The target was an archaeal restriction endonuclease: MSTPIGEVSLTKLSKNFLVHFLKKSHAKFKLIKNAKRISQDGETHKLDFLIIDKHTNEEVGVLLKDWNRSISITVVNSFINEIKELGLSSGILIGGRFSDSARTRAEDSAKVNLITRGRMVTWLVQHGIDVEP

The starting binder was a nanobody, numbered here sequentially along its chain: EVQLVESGGGLVQPGGSLRLSCTASGMISSIIKIGWYRQAPGNQRELAATILLAGLKTYADSVKGRFTISRDKNTVYLQMNSLKPEDTAVYYCHLYLFSRGLGDTDYWGQGTQVTVSS

Predicted structure:
């Protein structure tokens, strides 16, 4: 018997999705929760997850924005800059919904994937994976 | 509609190099996975290399160290070095998008032949 989907925290949902998606895609990875990184100018940056590619040691940062409103292009631009300053290979920005300009900016950069809560739920259900394991 | 156009296949001697490219066009929303699968005659289609979630790269064990995948916006490249006869196959570009509607959306190219032979 499954728990109602709308009660799953974005953090738990995102971890569940990332782990299963990467495993189904045969990726070799390490997932670190609540990673802290320091940029060259000494600023501390927090990432909700850090994914490390075990073969290349490339790093992918993950930020969660659990907002009721649309996530703007300004947020995407800030994350692209953060990826650059931290020396990350790329990033994943997860939230409820994104503006059209945010989507276009992320696609043009090829550095950031935008993923919605709804899309993660749909993917898990379609692949027979319990949304609340 | 999304269309995938591959190029760069051909005939090459063992030890040679080829560079495949694939450009996605049409209604491109969010590319979740983009890369290359290959199929030799009589075999199942298998992963060669993909880029996941805008940055994670996955390679078949048989091509690690010899193949390099890279991406520039909607174009993905596969640099194939130190080619061996066992790399002979049709190479298919693969694109996976999250659709707004029901389910996944997988797109495949028509394939480009790579032949490694003396």
């Amino acid at each position: 018997m499954s728990t109602p989907i709308g009660e799953v925290s974005l953090t738990k949902l995102s971890k569940n999705f990332l782990v299963h998606f990467l495993k189904k895609s045969h990726a070799k990875f390490k997932l670190i929760k609540n990673a802290k990184r320091i940029s060259q100018d000494g600023e501390t940056h927090k990432l909700d997850f850090l994914i490390i590619d075990k073969h290349t040691n490339e790093e992918v940062g993950v930020l969660l924005k659990d907002w009721n409103r649309s996530i703007s292009i300004t947020v995407v631009n800030s994350f692209i800059n953060e990826i650059k300053e931290l020396g990350l290979s790329s990033g994943i920005l997860i939230g409820g919904r994104f503006s059209d300009s945010a989507r276009t900016r992320a696609e043009d950069s090829a550095k950031v994937n935008l993923i919605t809560r709804g899309r993660m739920v749909t993917w898990l259900v379609q692949h027979g994976i319990d949304v609340e394991p | 509609e999304v269309q995938l156009v591959e190029s760069g296949g051909g005939l090459v001697q063992p030890g040679g190099s080829l560079r495949l490219s694939c450009t996605a066009s049409g209604m491109i929303s969010s590319i979740i996975k983009i890369g290359w699968y290959r199929q030799a005659p009589g075999n199942q289609r298998e992963l060669a290399a993909t880029i996941l979630l805008a940055g994670l790269k996955t390679y078949a064990d048989s091509v690690k160290g010899r193949f390099t995948i890279s991406r520039d916006k909607n174009t993905v490249y596969l640099q194939m070095n130190s080619l061996k006869p066992e790399d002979t196959a049709v190479y298919y570009c693969h694109l996976y998008l999250f659709s707004r509607g029901l389910g996944d959306t997988d797109y495949w190219g028509q394939g480009t032949q790579v032949t490694v032979s003396s």

All structures, and the effect of every mutation, were inferred from computational predictions rather than measured.

## Mutant 1

Applied to the starting binder, Ser30→Asp + Ala54→Phe + Phe98→Val was predicted to be highly detrimental to binding. Binder Ala54 had made backbone hydrogen bonds to target Ser90 and Asn113, and binder Phe98 had rested against target Phe17, Arg119 and Trp123. The mutant could not be placed reliably, so no new contacts could be read.

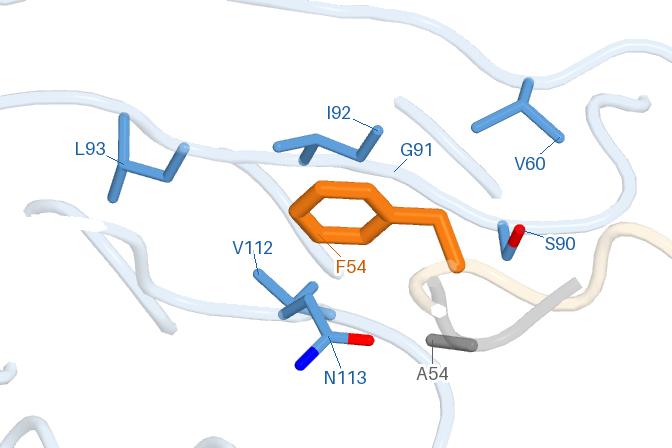
Ala54→Phe laid onto the starting pose, with the old side chain gray, the new one orange, and target residues including Ser90, Ile92 and Asn113 blue. Only one of the repeated predictions is pictured each time, with dashes for its possible hydrogen bonds; the text goes by what most predictions agree on, which may be fewer bonds.

## Mutant 2

The Ala54→Phe change alone seemed to hurt predicted binding badly. Again no dependable pose emerged. The ring may have lacked room in the starting arrangement, where neighbouring binder Leu53 already lay against target Phe21, Leu22 and Ile92.

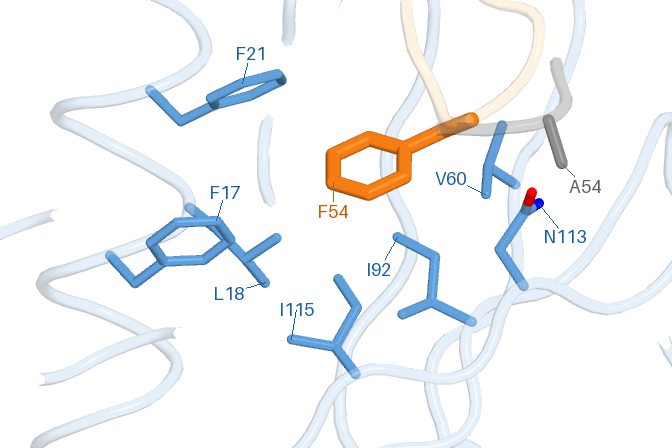
Ala54→Phe near target Phe21, Val60, Ile92 and Asn113.

## Mutant 3

Ala54→Phe + Leu56→Ile + Phe98→Leu was computed to be affinity-reducing. Binder Phe54 reached target Ala110 but lacked the backbone hydrogen bond to target Asn113. Binder Ile56 kept leucine's partners, while the smaller Leu98 lost target Phe17. Either loss could have contributed.

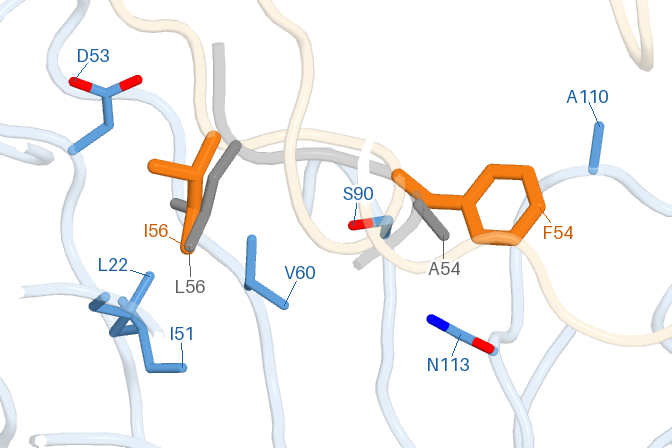
Ala54→Phe + Leu56→Ile among target Leu22, Ile51, Val60, Ser90 and Ala110.

## Mutant 4

With Leu53→Asn + Lys57→Leu, the binder was expected to bind far more weakly than the running best, still the starting design. No trustworthy pose was found. The first mutation put a polar amide where leucine had met hydrophobic target Phe21, Leu22 and Ile92, and the second removed the charge that had paired with target Glu58.

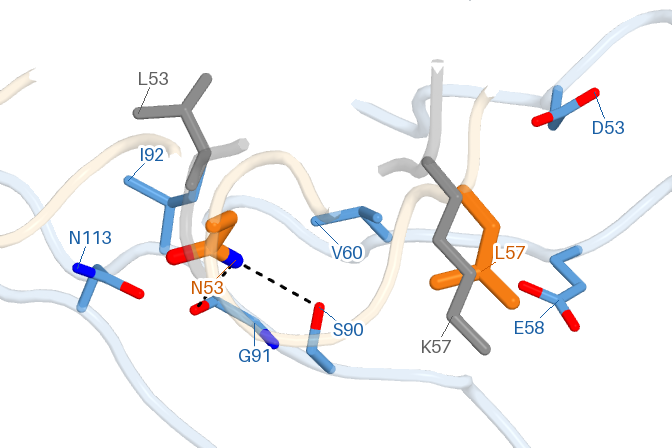
Leu53→Asn + Lys57→Leu with target Asp53, Glu58 and Ile92.

## Mutant 5

Leu53→Phe gave a better predicted binder, which became the running best. The ring kept target Phe21, Leu22 and Ile92 and added Leu18 and Asn113. Binder Phe53 also formed backbone hydrogen bonds to target Ser90 and Asn113, while binder Ile31 and Ala54 lost theirs to that asparagine. The larger side chain probably filled this hydrophobic patch more completely.

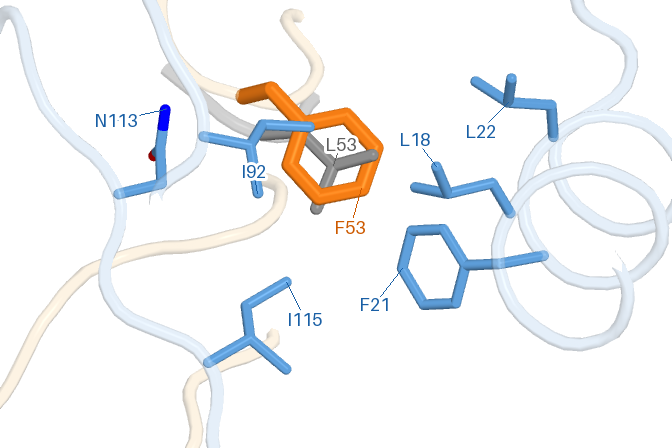
Leu53→Phe among target Leu18, Phe21, Leu22 and Ile92.

## Mutant 6

Gly55→Tyr + Leu97→Gln was predicted to be detrimental to binding. Binder Tyr55 leaned on target Ser89, but binder Phe53 lost its backbone hydrogen bond to target Asn113. Binder position 97 had no lasting target contact before or after. Replacing a flexible glycine may have strained the loop, though the mutations were not separated.

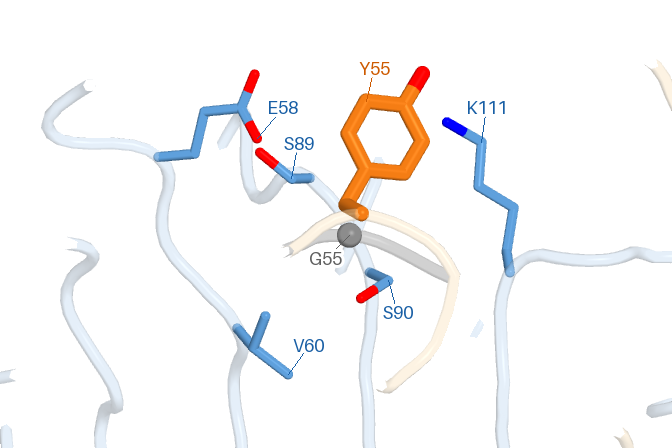
Gly55→Tyr near target Glu58, Ser89 and Ser90.

## Mutant 7

The Ser30→Asp + Ala54→Phe + Thr58→Val combination seemed to help predicted binding and was carried forward. The pose shifted: binder Phe54 settled against target Phe21, Leu22, Val60, Ile92 and Asn113, while binder Phe53 left target Leu22 and Ile92 and reached Phe17. Binder Asp30 formed a salt bridge with target Arg119, and binder Val58 added target Ala27.

Thus a mutation that had been harmful alone belonged to an improvement in another setting, perhaps because the shift made room for both rings. No single mutation could be credited.

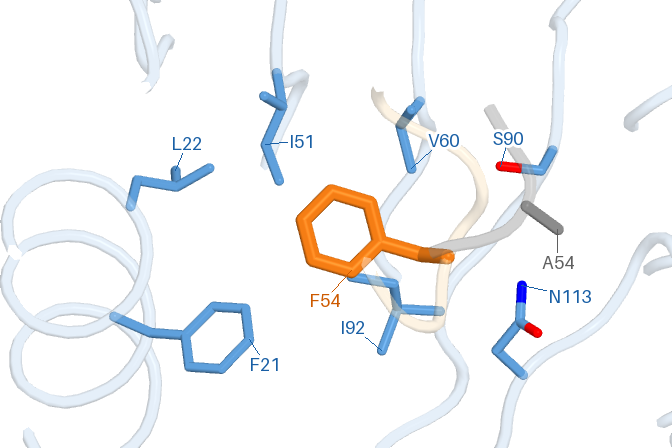
Ala54→Phe among target Phe21, Leu22, Val60 and Ile92.

## Mutant 8

Ile32→Met was modelled as affinity-enhancing and was kept. Isoleucine had touched only target Phe21, whereas methionine also reached Phe17 and Trp123. Its longer, flexible chain probably fitted these aromatic rings better. Next door, binder Lys33 gained a hydrogen bond to target Ser25.

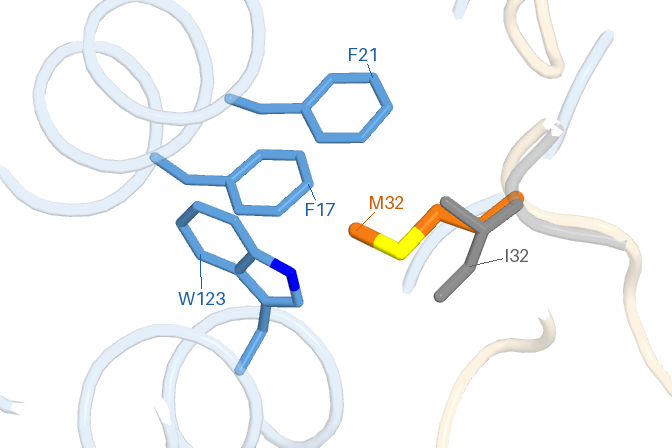
Ile32→Met with target Phe17, Phe21 and Trp123.

## Mutant 9

The Phe53→Ile + Phe54→Leu + Ser99→Asn mutant was predicted to bind much more weakly than the running best. In a shifted pose, binder Ile53 traded target Phe17 for Ile115, and binder Leu54 gained target Leu18 but lost Ile51, Val60, Ser90 and Asn113. Binder position 99 lost its hydrogen bond to target Gln126. Smaller aliphatic side chains may have been poor substitutes for the paired rings.

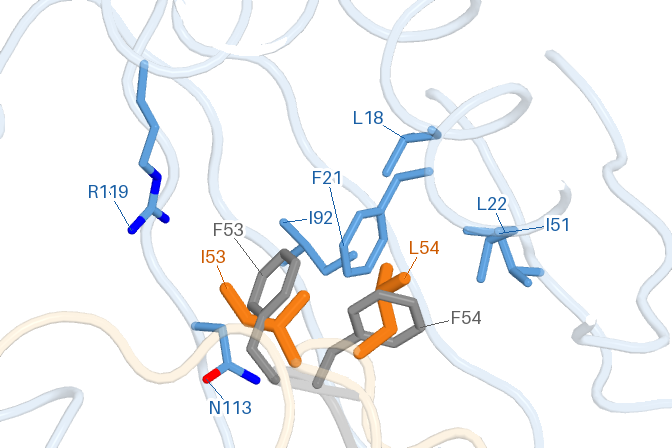
Phe53→Ile + Phe54→Leu near target Leu18, Phe21, Ile92 and Asn113.

## Mutant 10

Leu52→Gln made a far worse binder in the prediction. Glutamine still touched target Phe21 and formed a hydrogen bond to Ser25, but binder Lys33 lost its own bond to that serine, and binder Met32 lost target Phe17. The amide apparently just replaced an existing hydrogen bond while giving up hydrophobic packing.

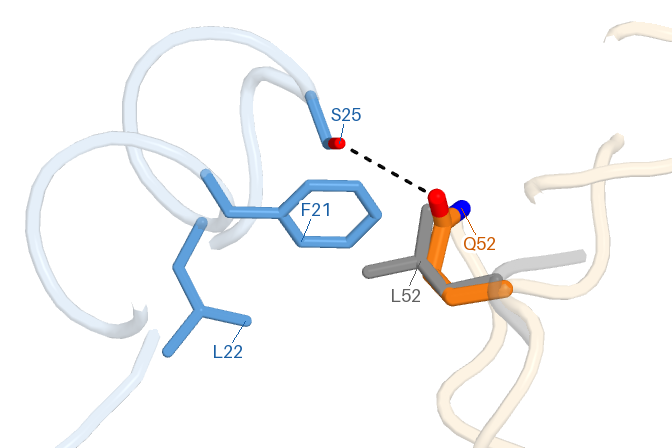
Leu52→Gln beside target Phe21, Leu22 and Ser25.

## Mutant 11

Tyr96→Ile was predicted to be roughly neutral for binding and was not kept. Tyrosine's hydrogen bonds to target Trp123 and His127 disappeared, and isoleucine found no stable partner. Those bonds seemingly added little, as can happen when water serves polar groups equally well.

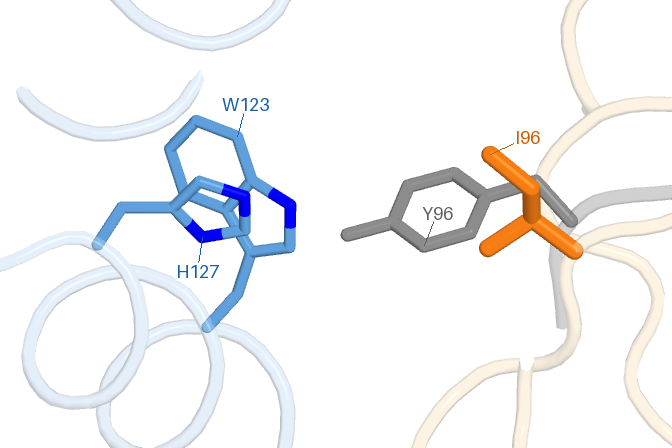
Tyr96→Ile with target Trp123 and His127.

## Mutant 12

The Asp30→Asn + Arg100→Glu pair seemed to help in the model, giving a new running best. Binder Arg100 had held a positive charge near target Arg119, whereas glutamate nestled against target Gly118, Arg119 and Thr122. Binder position 30 lost its salt bridge, but it and binder Phe98 gained backbone hydrogen bonds to target Arg119. Relief of charge repulsion was a likely explanation, although neither mutation was tested alone.

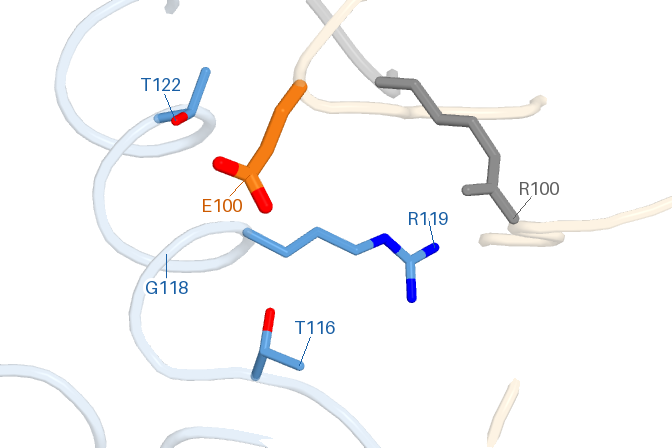
Arg100→Glu near target Gly118, Arg119 and Thr122.

## Mutant 13

Phe53→Leu + Phe98→Leu was computed to reduce affinity. Binder Leu53 lost target Phe17 and Phe21, lying against Asn113 and Ile115. Binder Leu98 held target Arg119 and Trp123 but no longer reached Thr122 or Gln126. With two rings removed together, this mutant alone could not show which mattered.

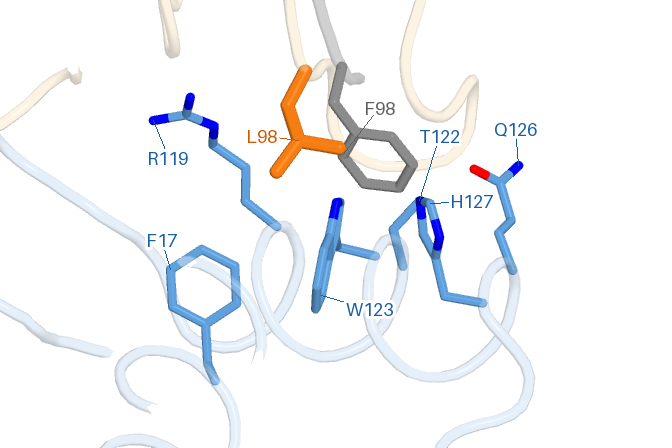
Phe98→Leu with target Phe17, Arg119, Trp123 and Gln126.

## Mutant 14

With Ile31→Val + Lys33→Met + Asp104→Asn, predicted binding was far weaker than for the running best. Binder Lys33 had packed against target Phe21 and Ser25 and hydrogen-bonded to the serine; methionine only grazed them. Binder position 104 switched its hydrogen bonding from target His127 to Gln126, while binder position 31 stayed peripheral. Losing the lysine was a plausible but unproven cause.

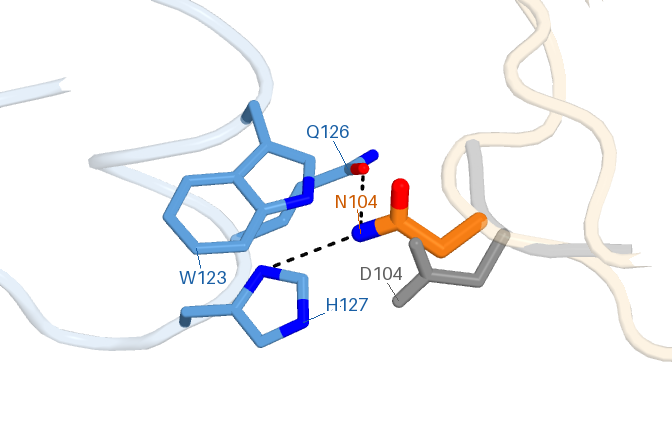
Asp104→Asn near target Trp123, Gln126 and His127.

## Mutant 15

Phe98→Leu brought essentially no change in predicted binding and was not adopted. Leucine retained target Arg119 and Trp123, and a new backbone hydrogen bond from binder Gly101 to target Thr122 may have offset the lost packing. This pointed to Phe53→Leu as the likelier cause of mutant 13's decline.

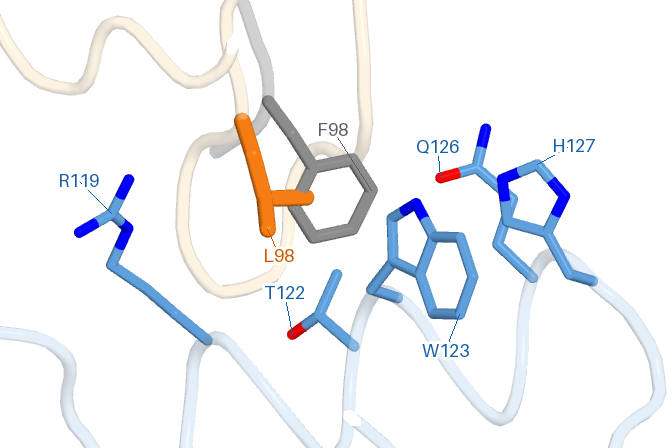
Phe98→Leu among target Arg119, Thr122, Trp123 and Gln126.

## Mutant 16

Asn30→Gly + Leu56→Ile + Phe98→Asn was predicted to be about neutral, and the running best stood. Binder Gly30 and Asn98 packed less but preserved their backbone hydrogen bonds to target Arg119, and binder Ile56 still met target Asp53. Main-chain bonds need no particular side chain, which may explain the tolerance.

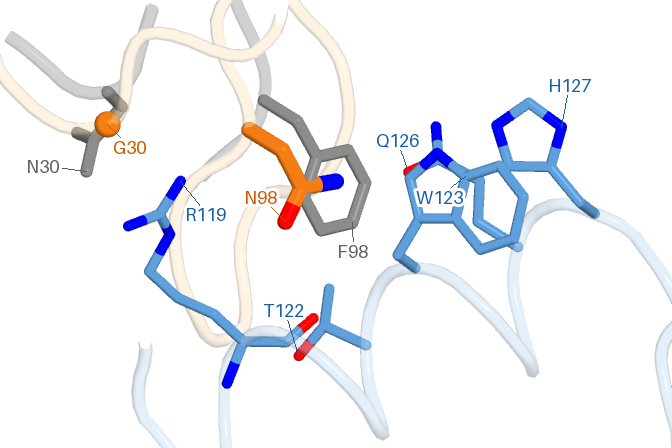
Asn30→Gly + Phe98→Asn with target Arg119, Thr122 and Trp123.

## Mutant 17

The Ile31→Val + Phe54→Tyr + Tyr96→Arg changes seemed to hurt modelled binding severely. Binder Tyr54 stayed on the hydrophobic patch but lost target Ile51 and Asn113. Binder Arg96 lacked tyrosine's hydrogen bond to target Trp123, though that bond had seemed dispensable in mutant 11. A hydroxyl among nonpolar residues, or the added positive charge, might have been costly; the contacts did not settle which.

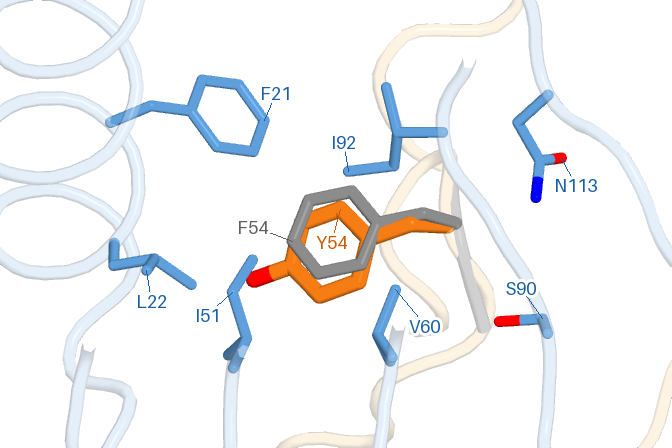
Phe54→Tyr among target Phe21, Ile51, Val60 and Ile92.

## Mutant 18

Leu52→Pro was predicted to be strongly affinity-reducing. Proline kept target Phe21 but lost Ser25, and binder Lys33 lost its packing against the former and its hydrogen bond to the latter. Proline may also have distorted the backbone. Since glutamine had broken the same bond, leucine probably helped hold the lysine in place.

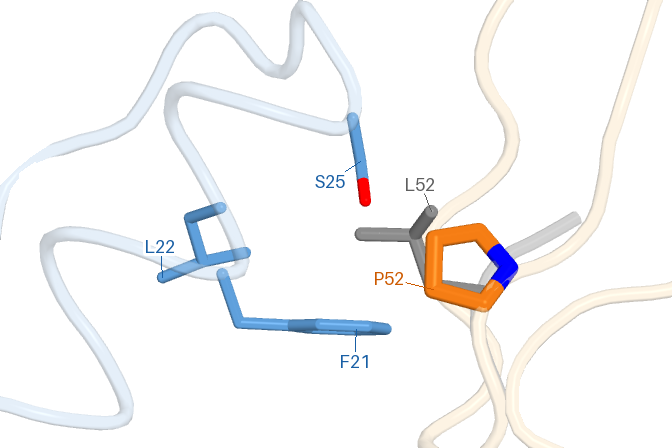
Leu52→Pro beside target Phe21, Leu22 and Ser25.

## What the target wanted

The best design was mutant 12, with a confidently modelled interface and far better predicted binding than the start. It carried Ser30→Asn + Ile32→Met + Leu53→Phe + Ala54→Phe + Thr58→Val + Arg100→Glu.

Its sequence was: EVQLVESGGGLVQPGGSLRLSCTASGMISNIMKIGWYRQAPGNQRELAATILFFGLKVYADSVKGRFTISRDKNTVYLQMNSLKPEDTAVYYCHLYLFSEGLGDTDYWGQGTQVTVSS

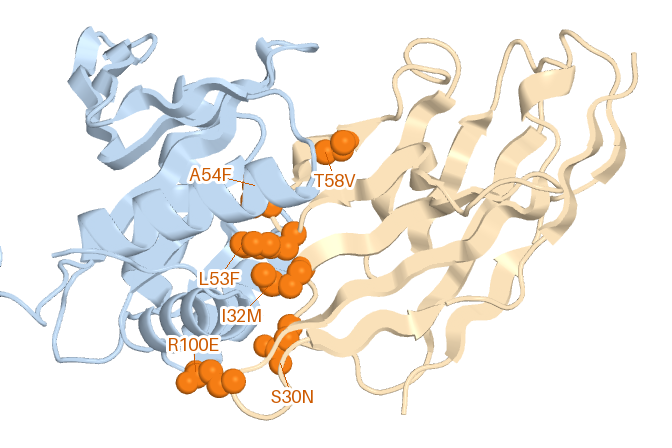
The final complex, with the target pale blue, the binder pale orange and side chains that differ from the start as orange spheres.

The predictions favored broad hydrophobic coverage of target Phe17, Phe21, Leu22, Val60 and Ile92. The binder supplied it with leucine at 52, flexible methionine at 32 and phenylalanines at 53 and 54, although the ring at 54 succeeded only with Phe53, accompanying mutations and a shifted pose. Binder Lys33 added a hydrogen bond to target Ser25. Near target Arg119, the predictions favored backbone hydrogen bonds from binder positions 30 and 98, together with glutamate rather than arginine at 100.

Binder positions 30, 56, 96 and 98 tolerated some substitution in the later designs. The predictions disfavored glutamine or proline at binder position 52, as well as combinations that shrank the paired rings, made 53 or 54 more polar, or replaced Lys33 or Gly55.